# Antibody Fv replacements against a spore germination domain

The target was a bacterial spore germination immunoglobulin-like domain-containing protein from Bacillaceae.

Target sequence: MKKAFMIISTVFILSACGNQPDKASDPITETTHDVYANFQNVDIQLENNQAIITGNVNASNDEFYFQVEQEDHILKEEEKVTVDGEWSDFSFRIDITDEMKELDEVVIVKMYTKGEDGKIINPNYIPLDLKEV

Starting Fv (heavy chain H: and light chain L:, each numbered sequentially): VH: QVQLVQSGAEVKKPGASVKVSCKASGYTFEDQYIHWVRQAPGQGLEWMGRIFIALGITKYAPRLQDRVTMTRDTSTSTVYMELSSLRSEDTAVYYCARPKNNKGGLAYWGQGTTVTVSS VL: DVVMTQSPLSLPVTLGQPASISCKSSQSLTASSGRTLLNWFQQRPGQSPRRLIYEASNRASGVPDRFSGSGSGTDFTLKISRVEAEDVGVYYCMQTRANPKTFGQGTRLEIK

Backbone model:
């Protein structure tokens, strides 16, 4: 089993939206109904022509989405992943297609959540290393 | 509206380097692939390479890979293309271009940056 | 590298008449999904290229109905059903099936 260890490009800026608590006791002034999905320990295993993505997520709405892209194409349309609780384990699978391997372009798994306006929030980009499938 | 705005014209001597910028505006900055294509005077188009902005992952044309570097600054949604060891045959208009999802490559093009390499 | 060969390289056309441009690739541009990774561009004098056709036959947004693309595998055609004065320029095919991405040499369309 080959483990494709991905850079967790959880851009730390999702925690650095400029609302740094100066004191734990002082509420930040706005009732933020912040929508977020923070990812940790993301791991990728390639097995049986699938990429298996696992990790931990802290998602405000108990859900996040993923989509698979290769350059200018959406290879797998957005799919919801429902999670249960703070820093829940998650797991999802992506079928590895012949096209993914035949084009000399990186396959990107995008994980994110959505605000009420449908805007993508906290995107995390994971390149798949398909050379070892 | 999607716009790609490039830096201004440059005149360089052989052996120098040039760095051309391409600022993307509109929406969805980090999801973008930016390609660079050049066109020598009176000649056709030559693909130079591309960069995925979010991760800085690059692919270069083999003919240029030893001399070209593409970088990005995600805070300003700007991509840079640097070409080193310039020669007279590098005189060209340099374009940045980006695809549109599921609509094929290179849907949007910058205005072009003229680079002149003369002794 | 995939070689893209256009013909003709110079195409004088009478206003209102049809025009046809051929593009041939040195290898198939069809991916295993069935997608054909061939694009057409127009470059008017003094302007940046403009995408006309993607995936061999799909007209890009804002491109007039008189432009059409066809072909598969290695043989492709761009047609203009009725040439207008604003169609003057150079037309390029481009493959994105393999890296490096490559263009044809260009076909210069002129009004005679």
């Amino acid at each position: 089993m080959k483990k494709a260890f991905m850079i967790i490009s959880t851009v730390f800026i999702l925690s650095a939206c400029g609302n740094q608590p100066d004191k734990a006791s002082d509420p930040i002034t706005e009732t933020t109904h912040d929508v977020y999905a923070n990812f940790q320990n993301v791991d990728i295993q390639l097995e049986n022509n699938q990429a298996i993505i696992t990790g931990n997520v802290n998602a405000s709405n108990d859900e996040f989405y993923f989509q698979v892209e290769q350059e200018d194409h959406i290879l797998k349309e957005e799919e919801k992943v429902t999670v249960d609780g703070e820093w829940s384990d998650f797991s999802f699978r992506i079928d590895i297609t012949d096209e993914m391997k035949e084009l000399d372009e990186v396959v990107i798994v995008k994980m994110y959540t959505k605000g009420e306006d449908g805007k993508i929030i906290n995107p995390n980009y994971i390149p798949l290393d398909l050379k070892e499938v | 509206q999607v716009q790609l705005v490039q830096s201004g014209a440059e005149v360089k001597k052989p052996g120098a380097s040039v760095k051309v910028s391409c600022k993307a505006s509109g929406y969805t900055f980090e999801d973008q692939y930016i390609h660079w294509v050049r066109q020598a005077p009176g000649q056709g188009l030559e693909w130079m390479g591309r960069i995925f902005i979010a991760l800085g992952i690059t692919k270069y044309a083999p003919r240029l890979q030893d001399r070209v570097t593409m970088t990005r600054d995600t805070s300003t949604s700007t991509v840079y293309m640097e070409l080193s060891s310039l020669r007279s045959e590098d005189t060209a208009v340099y374009y940045c271009a980006r695809p549109k999802n599921n609509k094929g490559g290179l849907a949007y093009w910058g205005q072009g940056t003229t680079v002149t390499v003369s002794s | 590298d995939v070689v893209m060969t256009q013909s003709p390289l110079s195409l004088p056309v009478t206003l209102g008449q049809p025009a046809s441009i051929s593009c041939k690739s040195s290898q198939s541009l069809t991916a295993s999904s069935g997608r054909t990774l061939l694009n057409w561009f127009q470059q008017r004098p003094g302007q940046s290229p403009r995408r006309l056709i993607y995936e061999a036959s799909n007209r890009a947004s804002g491109v007039p109905d008189r432009f059409s693309g066809s072909g598969s595998g290695t043989d492709f055609t761009l047609k203009i059903s009725r040439v207008e004065a604003e169609d003057v320029g150079v037309y390029y095919c481009m493959q994105t099936r393999a890296n490096p991405k490559t263009f044809g040499q260009g076909t210069r369309l002129e009004i005679k």

All structures and changes in binding were computed predictions, not measurements.

## 1. H:N101W + L:S32Y

H:N101W + L:S32Y gave a predicted loss against the starting design, which remained the baseline. H:Trp101 lay against target Glu69, Asp72 and Ile74, where the asparagine had made little contact. L:Tyr32 added packing too, but gave up the serine's hydrogen bonds to the target's Glu99 backbone and Glu102 side chain, keeping its own backbone bond. Its neighbours also lost contact with target Glu99. The extra bulk may not have repaid the disturbed polar network.

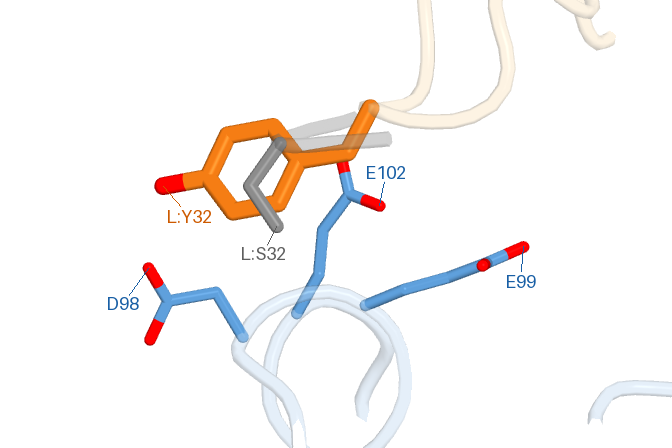
L:S32Y beside target Asp98, Glu99 and Glu102, with the old side chain gray, the new one orange and the target's residues blue. The close-ups each come from a single predicted structure, whose polar contacts are dashed; a bond that most other predictions lack is treated as absent in the text.

## 2. H:G104N + L:T36I

Predicted binding was essentially unchanged by H:G104N + L:T36I, and neither replacement was kept. H:Asn104 only grazed target Asp72, as the glycine had, and neither L:Thr36 nor L:Ile36 engaged the target consistently.

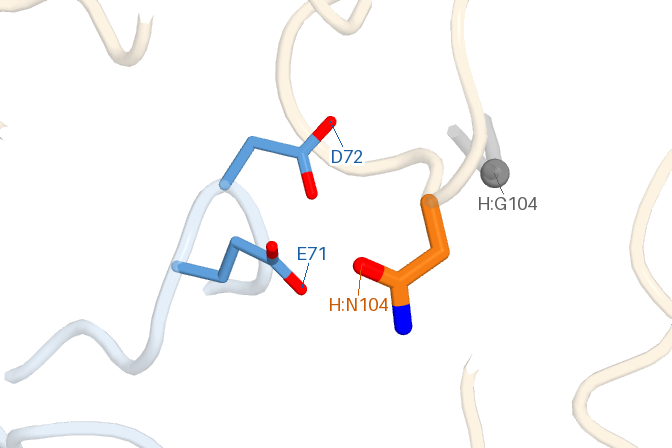
H:G104N shown with target Glu71 and Asp72.

## 3. H:Y33E

On its own, H:Y33E produced a predicted loss. H:Tyr33 had rested on target Glu71 and hydrogen-bonded to its backbone. Glutamate kept the packing but lost the bond, and it placed a negative charge near target Glu71 and Glu105. Repulsion among the carboxylates probably contributed.

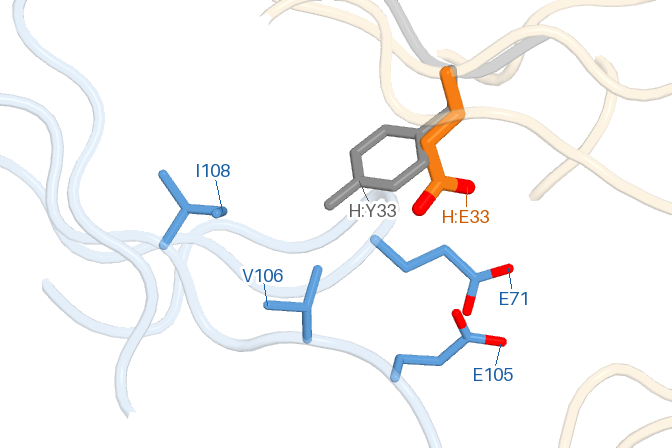
H:Y33E with target Glu71, Glu105, Val106 and Ile108.

## 4. H:G105D + L:N99D

A large predicted loss followed H:G105D + L:N99D. The backbone of H:Gly105 had hydrogen-bonded to target Asp72, whereas aspartate brought like charge close to that residue and target Glu71. L:Asp99 lost the asparagine's bond to target Glu105 and sat against target Asp104, whose salt bridge with H:Lys59 disappeared. Both replacements pushed acids toward acids, a likely cause, although their shares could not be separated.

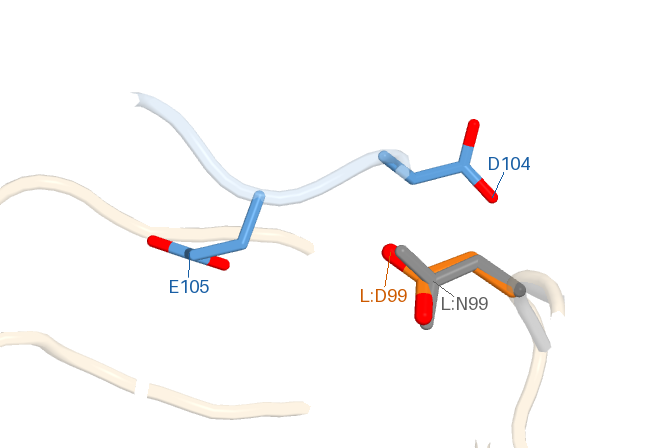
L:N99D next to target Asp104 and Glu105.

## 5. H:N102M + L:R35Y

The H:N102M + L:R35Y mutant showed a predicted loss. H:Asn102 had hydrogen-bonded to the backbones of target Asp72 and Ile74, and methionine exchanged those bonds for broader packing. L:Tyr35 still leaned on target His73, but without the arginine's hydrogen bond to it or salt bridge to target Glu99. L:Ser32 lost hydrogen bonds as well. Nonpolar contact seemed a poor substitute for these polar pairings.

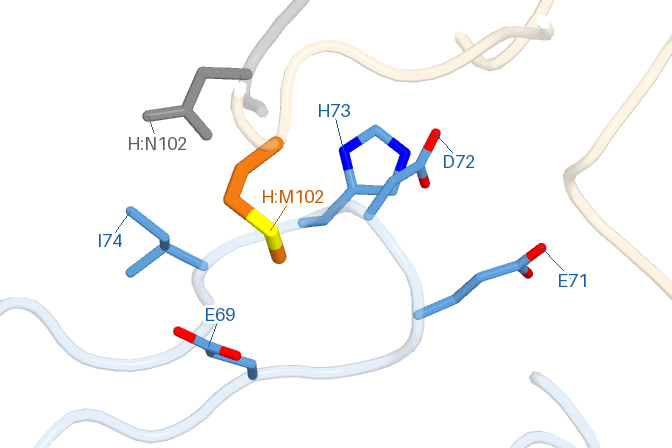
H:N102M with target Glu69, Asp72, His73 and Ile74, the old binder superimposed on the new pose.

## 6. H:N102D + L:R35Y

H:N102D + L:R35Y also came out as a predicted loss. H:Asp102 made only glancing contact with target Asp72, and the asparagine's backbone contacts were gone. Aspartate has nearly the same shape but lacks the amide hydrogen-bond donor, which may have mattered. L:Tyr35 retained none of the arginine's contacts, so either replacement could have been responsible.

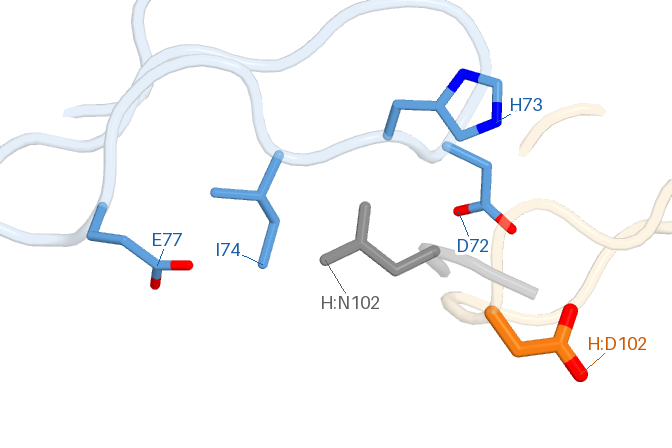
H:N102D near target Asp72, His73, Ile74 and Glu77.

## 7. H:T28I + H:Q32R

H:T28I + H:Q32R brought a predicted gain and became the baseline. Neither original residue had held a stable contact with the target. H:Ile28 now reached target Ile120, while H:Arg32 sat near the like charge of target Lys110. Elsewhere, the L:Ser33 backbone bonded to target Glu99, and H:Tyr33 lost its bond to the target's Glu71 backbone. The hydrophobic contact, or added positive charge facing a largely acidic target, might have outweighed the drawbacks.

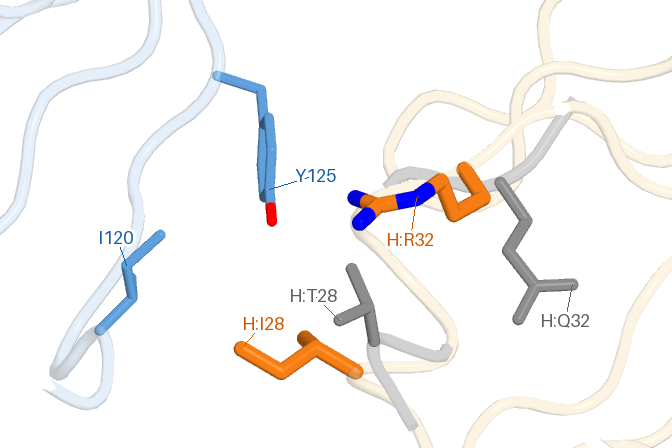
H:T28I + H:Q32R shown with target Ile120 and Tyr125.

## 8. H:D31E + L:N99S

Against the new baseline, H:D31E + L:N99S was a predicted loss. H:Asp31 had combined a salt bridge to target Lys110 with packing and a hydrogen bond to target Tyr125. The longer glutamate preserved only the salt bridge. L:Ser99 touched target Asp104 but lacked the asparagine's bonds to that residue's backbone and to target Glu105. H:Ile28 also left target Ile120. Side-chain length may have mattered even with charge and polarity conserved.

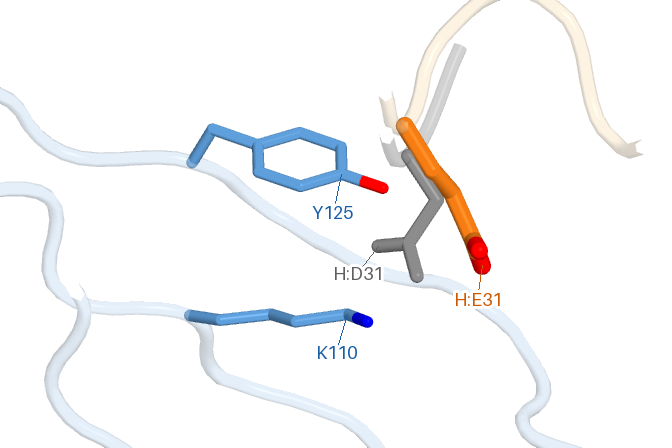
H:D31E beside target Lys110 and Tyr125.

## 9. H:D31I

The single replacement H:D31I caused a large predicted loss. Isoleucine made no lasting contact where aspartate had engaged target Lys110 and Tyr125, and H:Ile28 again parted from target Ile120. This was the most direct evidence for the value of H:Asp31, whose short acidic side chain apparently suited a lysine and a tyrosine together.

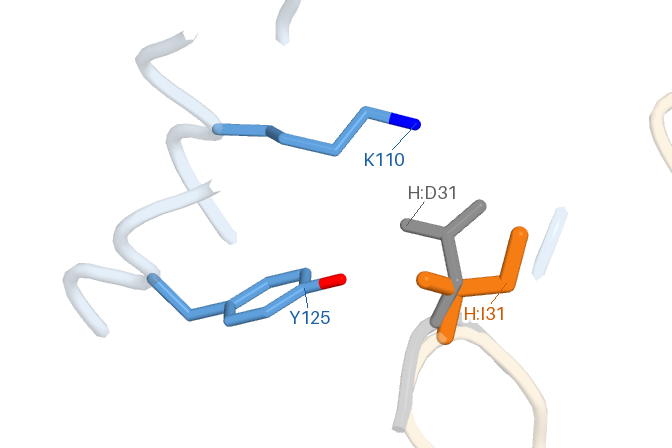
H:D31I with target Lys110 and Tyr125.

## 10. H:D31V + H:N102L

With H:D31V + H:N102L, the result was a predicted loss. H:Val31 lost the aspartate's contacts, and H:Leu102 traded the asparagine's hydrogen bonds, which in this baseline included one to target His73, for packing against target Glu69, Asp72 and Ile74. The binder shifted on the target, and H:Tyr33 recovered its bond to the target's Glu71 backbone. The contacts did not clearly explain why this mutant suffered less than H:D31I.

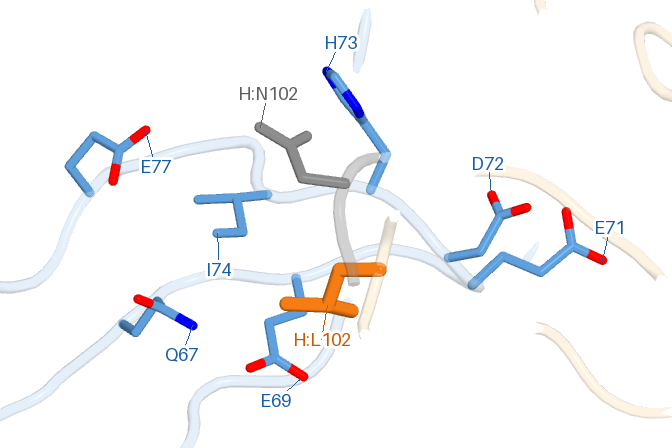
H:N102L among target Glu69, Asp72, His73, Ile74 and their neighbours.

## 11. H:E30D + H:N102K

H:E30D + H:N102K led to a predicted loss. H:Asp30, like the glutamate, merely brushed target Tyr125. H:Lys102 kept the backbone pairing with target Asp72 and the packing against target Ile74, but lost the bonds to the target's His73 and Ile74 backbone. H:Ile28 lost its contact too. A positive charge apparently did not make up for the missing amide bonds.

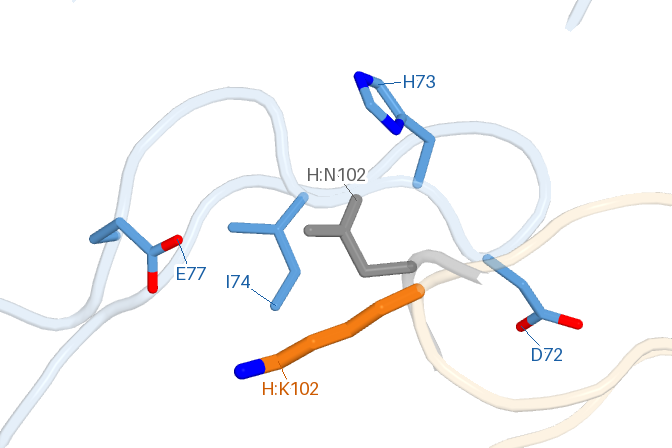
H:N102K alongside target Asp72, His73, Ile74 and Glu77.

## 12. H:N102I + L:S32E

The predicted loss for H:N102I + L:S32E was large. H:Ile102 lay on target His73 and Ile74 with none of the asparagine's hydrogen bonds. L:Glu32 bonded to the backbones of target Asp98 and Glu99, but abandoned target Glu102 and put its charge near target Asp98. The binder moved, and L:Leu37 came off target Leu103. Lost bonds and repulsion may have compounded each other.

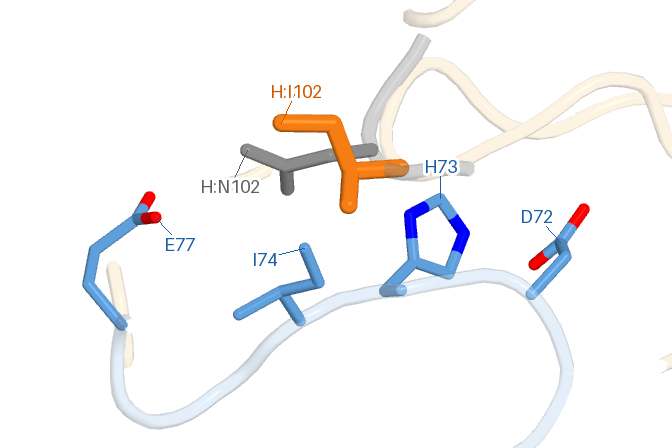
H:N102I with target Asp72, His73, Ile74 and Glu77.

## 13. H:E30D + H:N102D

Combining H:E30D + H:N102D yielded a predicted loss. H:Asp30 again stayed at the fringe of target Tyr125. H:Asp102 remained against target Ile74, but shed the asparagine's hydrogen bonds and approached the like charge of target Glu77. Every replacement of H:Asn102 so far had lost the bond to the target's Ile74 backbone, a plausible common cause, though none was tested alone.

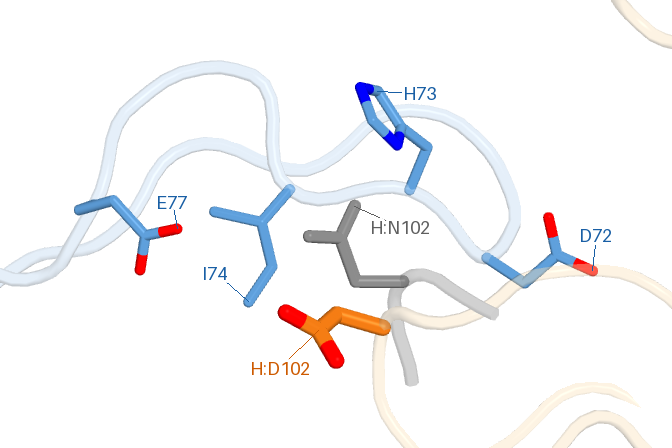
H:N102D shown with target Asp72, His73, Ile74 and Glu77.

## 14. H:R50N

H:R50N alone delivered a predicted gain and was carried into the baseline. The arginine's salt bridge with target Glu105 became a hydrogen bond from asparagine, and H:Ile57 settled against target Val106. Since L:Lys101 already paired with target Glu105, the arginine's charge may have been dispensable, and a smaller side chain may have allowed a closer fit.

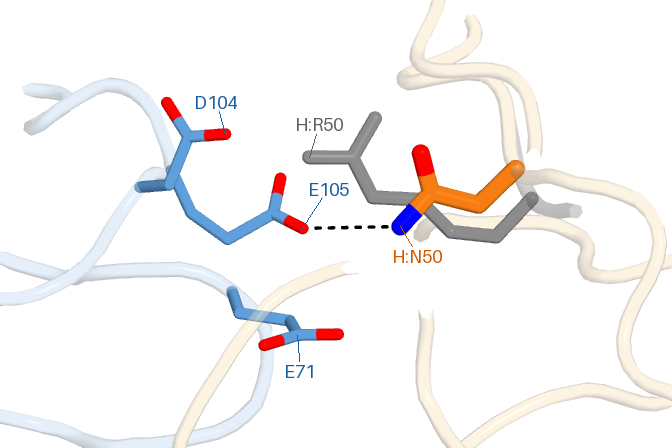
H:R50N near target Glu71, Asp104 and Glu105.

## 15. H:P99Y + L:A31V

A predicted gain made H:P99Y + L:A31V the baseline. H:Pro99 had contacted only target Asp72, while tyrosine also covered target Glu71 and hydrogen-bonded to it. H:Arg32 now formed salt bridges with target Glu69 and Asp72. L:Val31 rested on target Glu99 as alanine had. In exchange, H:Gly105 lost its bond to target Asp72, and L:Arg97 its salt bridge to target Glu102. The contacts suggested a larger role for the tyrosine, but no mutant isolated it.

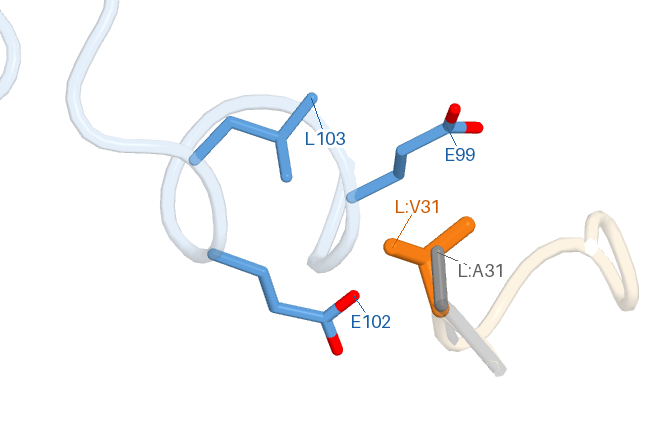
L:A31V beside target Glu99, Glu102 and Leu103.

## The resulting design

The best design carried H:T28I + H:Q32R + H:R50N + H:P99Y + L:A31V. It showed a large predicted gain over the start, and its interface was modelled with confidence.

Final sequence: VH: QVQLVQSGAEVKKPGASVKVSCKASGYIFEDRYIHWVRQAPGQGLEWMGNIFIALGITKYAPRLQDRVTMTRDTSTSTVYMELSSLRSEDTAVYYCARYKNNKGGLAYWGQGTTVTVSS VL: DVVMTQSPLSLPVTLGQPASISCKSSQSLTVSSGRTLLNWFQQRPGQSPRRLIYEASNRASGVPDRFSGSGSGTDFTLKISRVEAEDVGVYYCMQTRANPKTFGQGTRLEIK

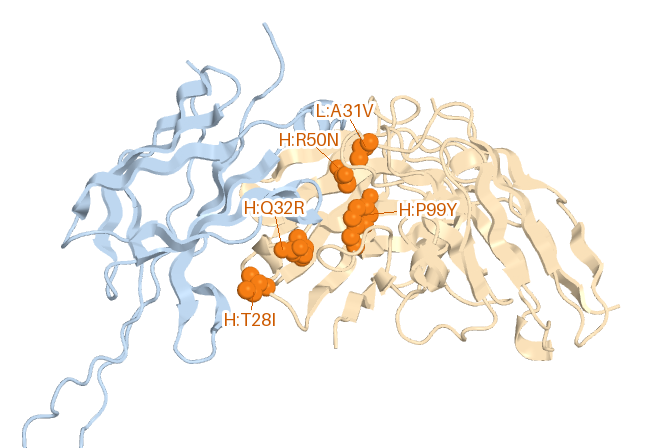
The whole final complex, with the target pale blue, the binder pale orange and side chains that differ from the start as orange spheres.

## What this target wanted from a binder

The predictions favored hydrogen-bond donors and well-placed positive charges along the target's acidic stretches. H:Arg32, H:Tyr33, H:Asn50, H:Tyr99 and L:Lys101 met target Glu69, Glu71, Asp72 and Glu105, while H:Lys59 and L:Asn99 held target Asp104. The small, polar L:Ser32 and L:Ser33, together with L:Arg35, served the helix bearing target Glu99 and Glu102.

Fit appeared to matter as much as charge. Neutral H:Asn50 was preferred to arginine, and designs keeping H:Asn102 against target Asp72 to Ile74 fared better than those replacing it. The short acid H:Asp31 was favored opposite target Lys110 and Tyr125.

Hydrophobic side chains sat where the target offered nonpolar partners: H:Phe52, H:Ala54 and H:Leu55 on the patch of target Ile108, Tyr125 and Pro127, and L:Leu37 on target Leu103. These binder positions were never varied.

The predictions argued against placing new acids beside target carboxylates, and against giving up established hydrogen bonds for bulk at H:Asp31, H:Asn102 or L:Ser32, although the evidence for the last two came only from paired replacements.